# Substitutions in a nanobody against a YozE SAM-like protein

The target is a YozE SAM-like domain-containing protein from Streptomycetaceae.

Target sequence: MDYQQNRTFRAWLVSYAQLHGPLGDLARSVLDDPEWPQGADDLERCRARLVARGADTGALDTLEEAWERYRRGR

Starting nanobody, numbered sequentially: QVQLQESGGGLEQAGDSLRLSCAASGLTFSTDNMGWFRQAPGKEREFVAYIRSKRGSTYYTNSVKGRFTISRDNAKNTVYLQMNSLKPEDTAVYYCARDKFIGLGLPDDDGAYWGQGTQVTVSS

Computed backbone of the complex, before any changes:
């Protein structure tokens, strides 16, 4: 189907790059990461990428919360 | 349905410590993520600290890291902000907030759940 109005998770997430706080920090780290998963939305690949970069529990929890909002709020 | 009441604010001198409390009433405090925001006169409200329900993981804005500690007591439905090494730039009204999607600048679950604020004033 048409995902034109619904951005990918990456596109949605990086739109918050100007926020102060955990979501904004995550968004900026994704922007700075050329190896961030592209294409179809896949939370587990995103989580694996953060783990590979040494992300702490706070960043991983932020990823999960962002995903839930993205999937429900779209 | 959720009501938040901040307390513990006051007049302090630079270098002093102060502990803020936020008593929550209502449904599922133990499953809610909680945070502190502050607003200085003439400035926009800014994020200070956040604590999650599940793992208790925390996050702080850079200007308070190492000086402020957020904690929660689910048995008392209370969130605390321990503020050490206070500086004049910490002067603000401090708001406790329930925030399902932290870092968005607007803690909101179909409406903001904010306390009324408690004034902290730090003189040099």
């Amino acid at each position: 189907m048409d995902y034109q109005q619904n951005r990918t998770f990456r596109a949605w997430l990086v739109s918050y790059a100007q926020l102060h706080g955990p979501l904004g920090d995550l968004a900026r780290s994704v922007l700075d990461d050329p190896e961030w998963p592209q294409g179809a939305d896949d939370l587990e690949r995103c989580r694996a990428r953060l783990v590979a970069r040494g992300a702490d529990t706070g960043a991983l929890d932020t990823l999960e919360e962002a995903w839930e909002r993205y999937r429900r709020g779209r | 349905q959720v009501q938040l009441q901040e307390s513990g604010g006051g007049l302090e001198q630079a270098g002093d410590s102060l502990r803020l409390s936020c008593a929550a009433s209502g449904l599922t405090f133990s499953t809610d993520n909680m945070g502190w925001f502050r607003q200085a006169p003439g400035k926009e409200r800014e994020f200070v600290a956040y604590i999650r329900s599940k793992r208790g993981s925390t996050y702080y804005t850079n200007s308070v890291k190492g000086r402020f500690t957020i904690s929660r007591d689910n048995a008392k439905n209370t969130v605390y902000l321990q503020m050490n090494s206070l500086k004049p730039e910490d002067t603000a009204v401090y708001y406790c907030a329930r925030d399902k999607f932290i870092g968005l600048g607007l803690p909101d679950d179909d409406g903001a759940y904010w306390g009324q604020g408690t004034q902290v004033t730090v003189s040099s």

All structures and binding outcomes here are computed, not measured.

## S53A

Q: Is the S53A variant predicted to bind more strongly or more weakly than the starting design?

A: Neither; it binds about equally. Neither serine nor alanine at this CDR2 position makes steady contact with the target. The starting design remains the running best.

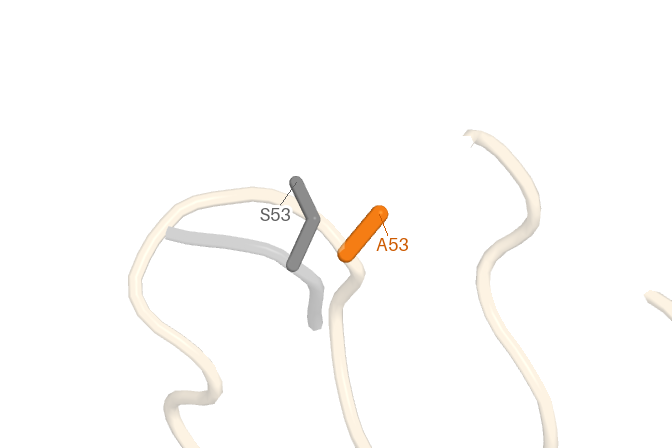
S53A, with no target residue near enough to draw; close-ups show old side chains gray, new ones orange and target residues blue. Dashes in these pictures mark polar contacts in a single prediction; only those that persist from model to model count as bonds in the text.

## Y50R

Q: Relative to the running best, is Y50R modelled as a tighter or a looser binder?

A: Tighter, and it is carried forward. Tyr50 in CDR2 has no stable contact, whereas arginine forms a salt bridge with the target's Glu65 and hydrogen bonds to its Thr62 and Gly58 backbone. A long, positive side chain probably suits this acidic helix.

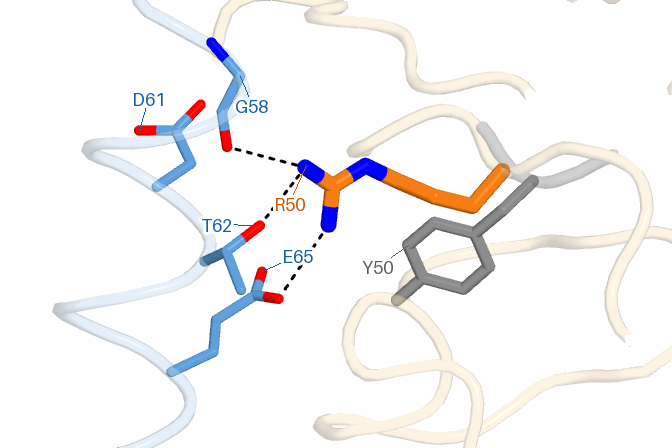
Y50R with target Gly58, Asp61, Thr62 and Glu65.

## R52F

Q: In which direction does R52F shift predicted affinity?

A: Neither; it is likely unchanged, and Arg52 stays. This CDR2 arginine forms salt bridges with target Asp61 and Glu65, while phenylalanine packs against both and Thr62. That packing, with new bridges from binder Lys54 and Arg55 to target Glu64, may offset the loss.

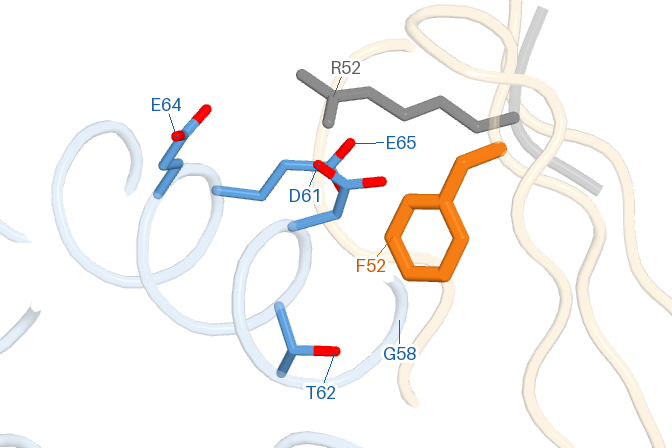
R52F with target Gly58, Asp61, Thr62, Glu64 and Glu65.

## R52W

Q: Which way does computed binding move with R52W?

A: Upward, giving a new running best. Tryptophan gives up the salt bridges but lies against target Gly58, Asp61 and Thr62 and hydrogen-bonds to Glu65. It may succeed by combining a broad ring with a donor that phenylalanine lacks. Binder Ser57 also gains a hydrogen bond to target Thr57, although Asn33 and Arg50 of the binder lose theirs.

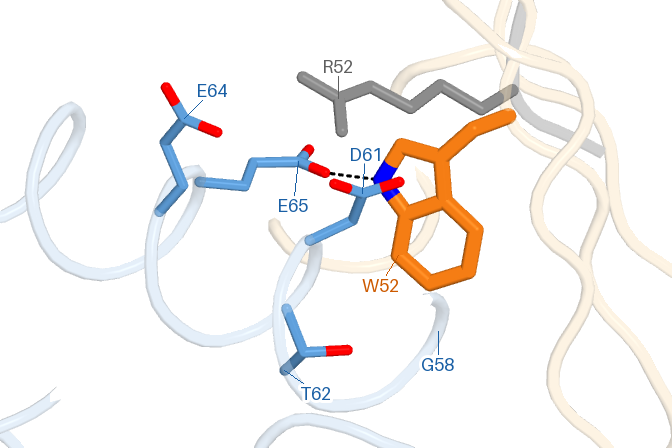
R52W with target Gly58, Asp61, Thr62, Glu64 and Glu65.

## K54P

Q: Is K54P expected to let the binder engage the target more strongly?

A: No, less strongly, so Lys54 stays. The lysine only grazes target Glu64, and proline makes no lasting contact. Despite new contacts elsewhere, binder Ser57 loses its hydrogen bond to target Thr57, perhaps because proline constrains the CDR2 backbone.

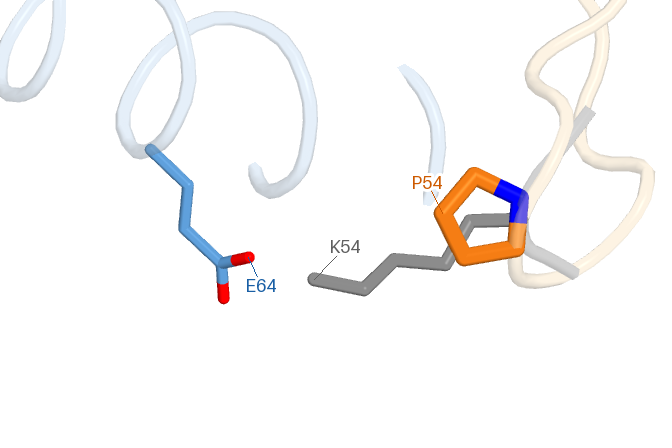
K54P with target Glu64.

## N33V

Q: True or false: with N33V, predicted binding falls below the running best.

A: True, by a wide margin, so Asn33 stays. Both side chains at this CDR1 position merely brush target Glu65. With valine, however, binder Trp52 stops packing on target Gly58 and Thr62, and binder Ser57 loses its bond to target Thr57. Asparagine may help position CDR2.

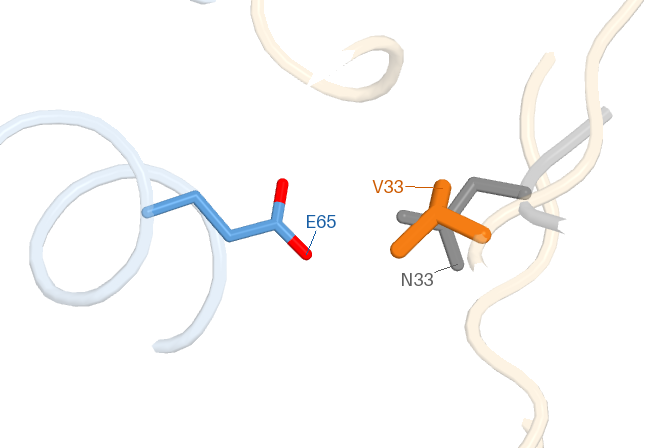
N33V with target Glu65.

## F101V

Q: Is the F101V variant predicted to be a stronger binder than the running best, or a weaker one?

A: A weaker one, so Phe101 stays. This CDR3 phenylalanine has no steady contact in the running best, and valine hardly reaches target Arg69. Binder Leu106 loses its packing on Arg69, but the contacts offer little further explanation.

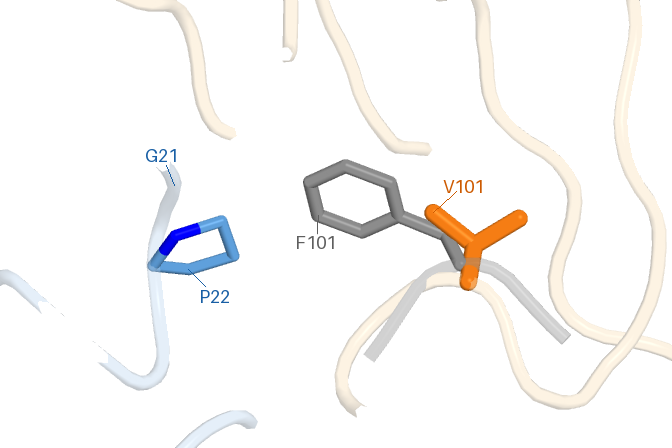
F101V with target Gly21 and Pro22.

## Y59I

Q: Does the Y59I variant bind more tightly or more loosely in the model?

A: Far more loosely, and Tyr59 stays. This CDR2 tyrosine packs against target Pro22, Asp25, Gly58 and Ala59 and hydrogen-bonds to Asp25, spanning two helices. Isoleucine yields no reliable binding pose, plausibly because it lacks both the ring and the hydroxyl.

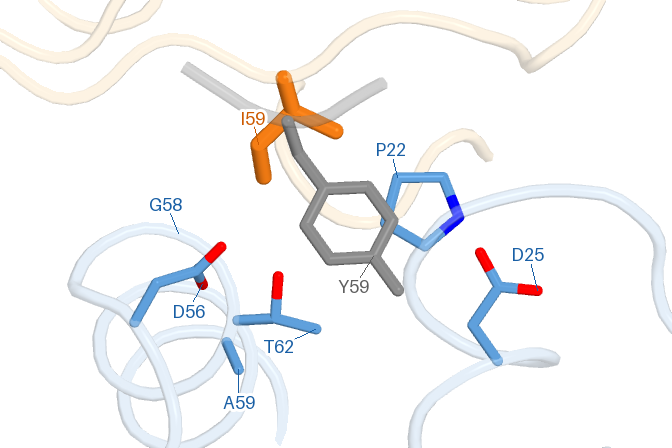
Y59I with target Pro22, Asp25, Asp56, Gly58, Ala59 and Thr62.

## I102F

Q: In which direction is I102F expected to shift affinity?

A: Sharply upward, and it joins the running best. Ile102 in CDR3 packs only on target Glu65, while phenylalanine also reaches Pro22, Leu23 and Thr62. The pose shifts: binder Phe101 gains target Trp12, Leu23 and Glu65, and binder Leu106 leaves target Tyr16 and Arg69. The paired rings probably bury the nonpolar surface between the helices more fully.

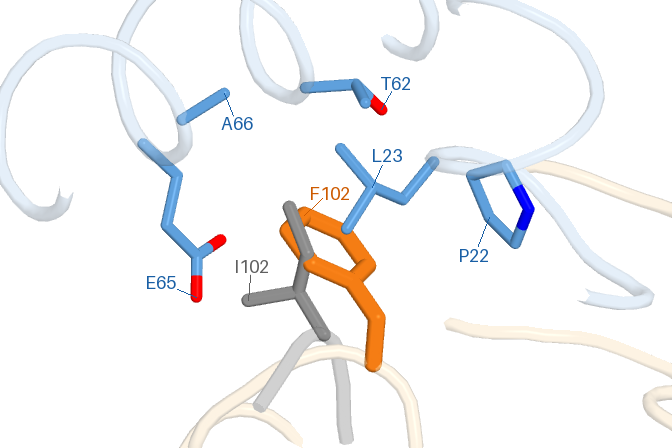
I102F with target Pro22, Leu23, Thr62, Glu65 and Ala66.

## R55F

Q: Which direction does predicted binding take with R55F?

A: Steeply downward, so Arg55 stays. This CDR2 arginine forms a salt bridge with target Asp61, and with phenylalanine no dependable pose emerges. An uncharged ring is presumably a poor partner for this acidic patch.

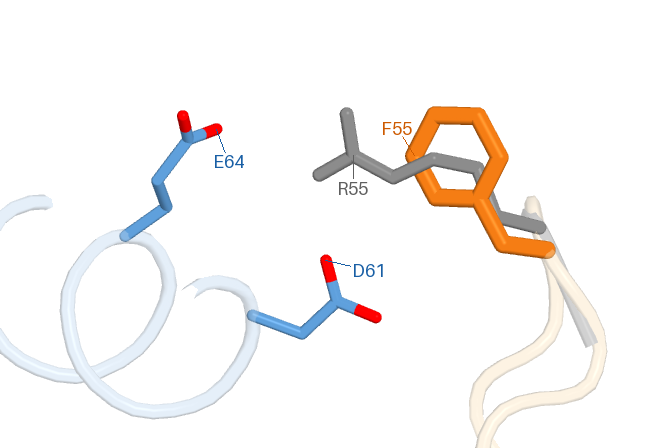
R55F with target Asp61 and Glu64.

## R50H

Q: Will R50H strengthen the modelled binding?

A: No, it weakens it greatly, and Arg50 stays. The salt bridge to target Glu65 disappears, histidine finds no steady partner, and binder Phe101 loses target Trp12. Shorter and mostly neutral, histidine likely cannot supply arginine's reach or charge.

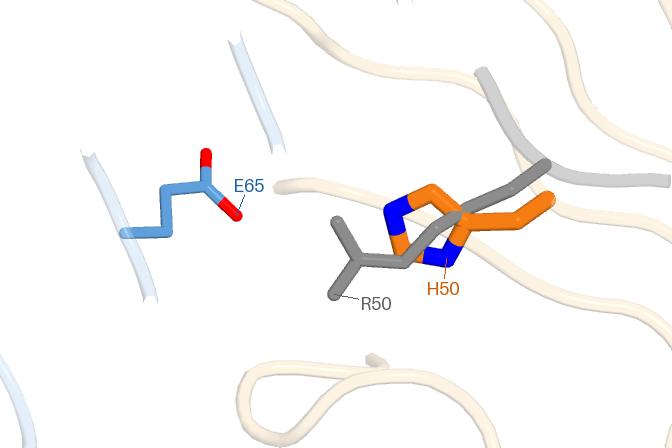
R50H with target Glu65.

## S57I

Q: True or false: with S57I, the binder is predicted to bind less well than the running best.

A: True, far less well, so Ser57 stays. This CDR2 serine rests against target Thr57 and hydrogen-bonds to both Thr57 and Asp61. Isoleucine gives no credible pose; it removes the hydroxyl and may crowd the site.

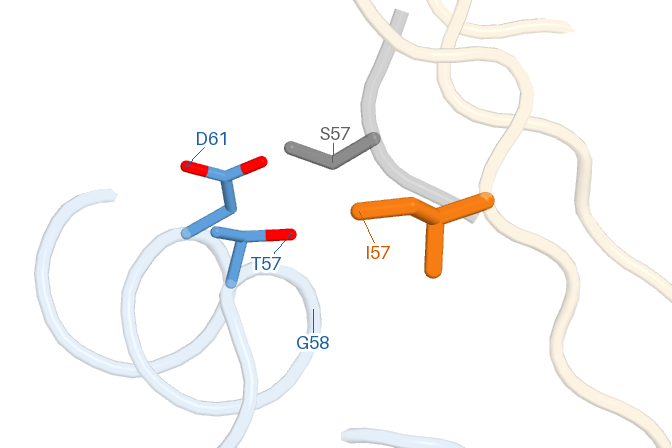
S57I with target Thr57, Gly58 and Asp61.

## R50L

Q: Which better describes R50L in the predictions, a stronger binder or a weaker one?

A: A much weaker one, and Arg50 stays. Leucine gives up the salt bridge to target Glu65 for a glancing touch on Pro22. With tyrosine, histidine and leucine all trailing arginine, a far-reaching positive charge seems to be what matters.

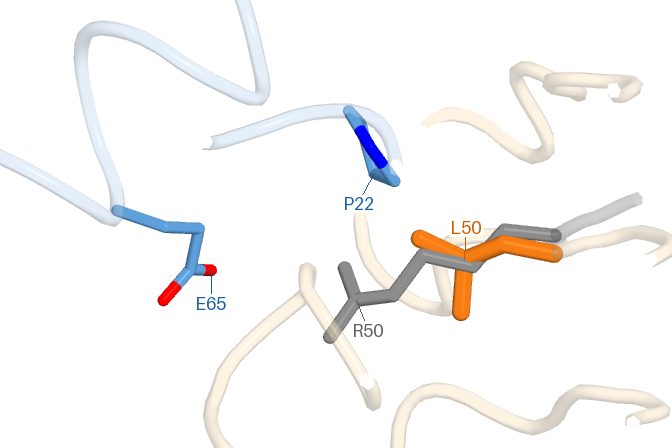
R50L with target Pro22 and Glu65.

## F102K

Q: Relative to the running best, is F102K computed to bind more tightly or more loosely?

A: Much more loosely, so Phe102 stays. Lysine abandons target Pro22, Leu23, Thr62 and Glu65 and only skims Arg74. Binder Phe101 loses target Trp12, Leu23 and Glu65, and new contacts from binder Leu104 and Leu106 do not compensate. A charge probably suits this largely nonpolar site poorly.

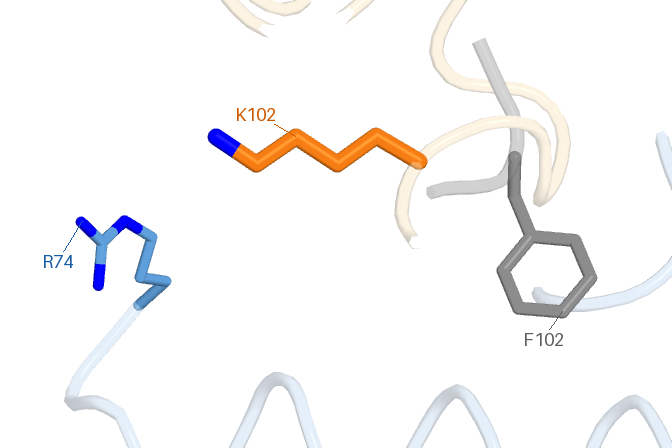
F102K with target Arg74, the old binder laid onto the new pose.

## F102L

Q: In which direction does F102L move predicted affinity?

A: Far downward, and Phe102 stays. Leucine keeps target Leu23, Thr62 and Glu65 and adds Ala66, but misses Pro22, while binder Leu104 loses target Tyr16. Since isoleucine also falls short, the site appears to need the ring's size and shape as well as hydrophobicity.

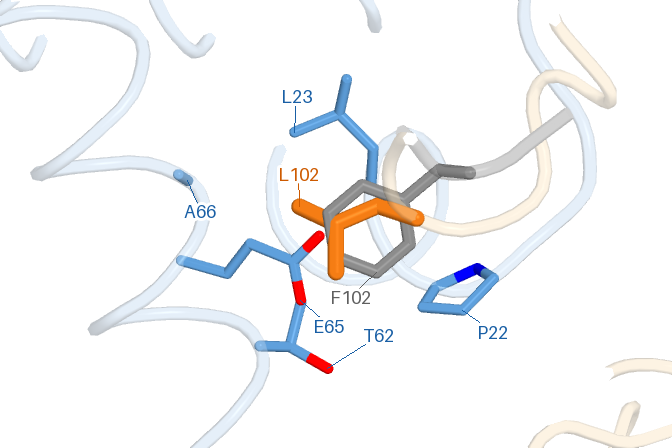
F102L with target Pro22, Leu23, Thr62, Glu65 and Ala66.

## S57Y

Q: Which way does computed binding go with S57Y?

A: Strongly downward, so Ser57 stays. Serine hydrogen-bonds to target Thr57 and Asp61, but tyrosine, despite its own hydroxyl, yields no trustworthy pose. Together with isoleucine, this suggests that only a small side chain fits.

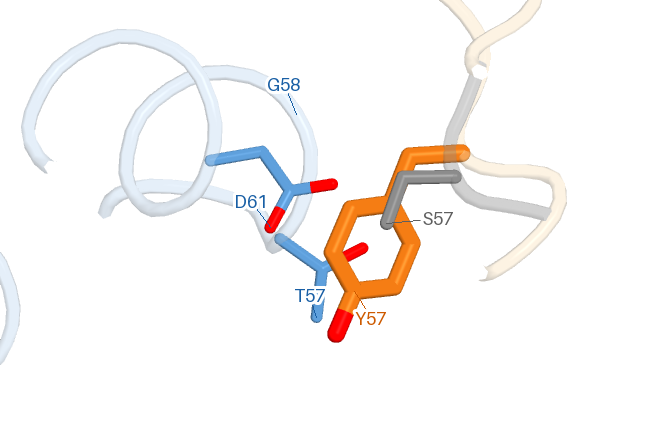
S57Y with target Thr57, Gly58 and Asp61.

## The final design

The best design overall carries Y50R+R52W+I102F. It is predicted to bind far better than the start, with a confidently modelled interface.

Final sequence: QVQLQESGGGLEQAGDSLRLSCAASGLTFSTDNMGWFRQAPGKEREFVARIWSKRGSTYYTNSVKGRFTISRDNAKNTVYLQMNSLKPEDTAVYYCARDKFFGLGLPDDDGAYWGQGTQVTVSS

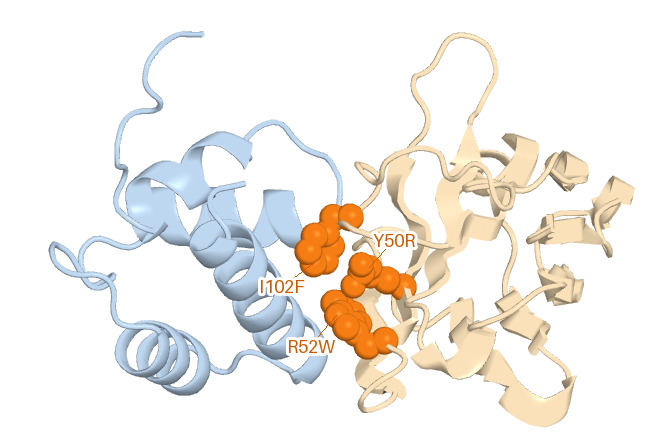
The final complex, with the target pale blue, the binder pale orange and the changed side chains as orange spheres.

## What this target wants from a binder

Along the target's acidic helix, the predictions favor binder arginines at 50 and 55, paired with target Glu65 and Asp61. They also favor tryptophan at 52, which both packs and donates a hydrogen bond, and a small serine at 57, bonded to target Thr57 and Asp61. Binder Tyr59 links this helix to target Pro22 and Asp25.

On the neighboring nonpolar surface, they favor aromatic rings: binder Phe102 against target Pro22 and Leu23, and binder Phe101 against target Trp12, Tyr16 and Leu23. The binder's Leu104 and framework Glu46 and Phe47 add contacts from target Tyr16 to Pro22, though none of them is varied here.

The predictions disfavor removing the charge at binder position 50 or 55, adding bulk at 57, replacing the rings at 59, 101 or 102 with aliphatic side chains, and placing lysine at 102. Valine at 33 and proline at 54 also lower predicted binding, so even residues that hardly contact the target may support those that do.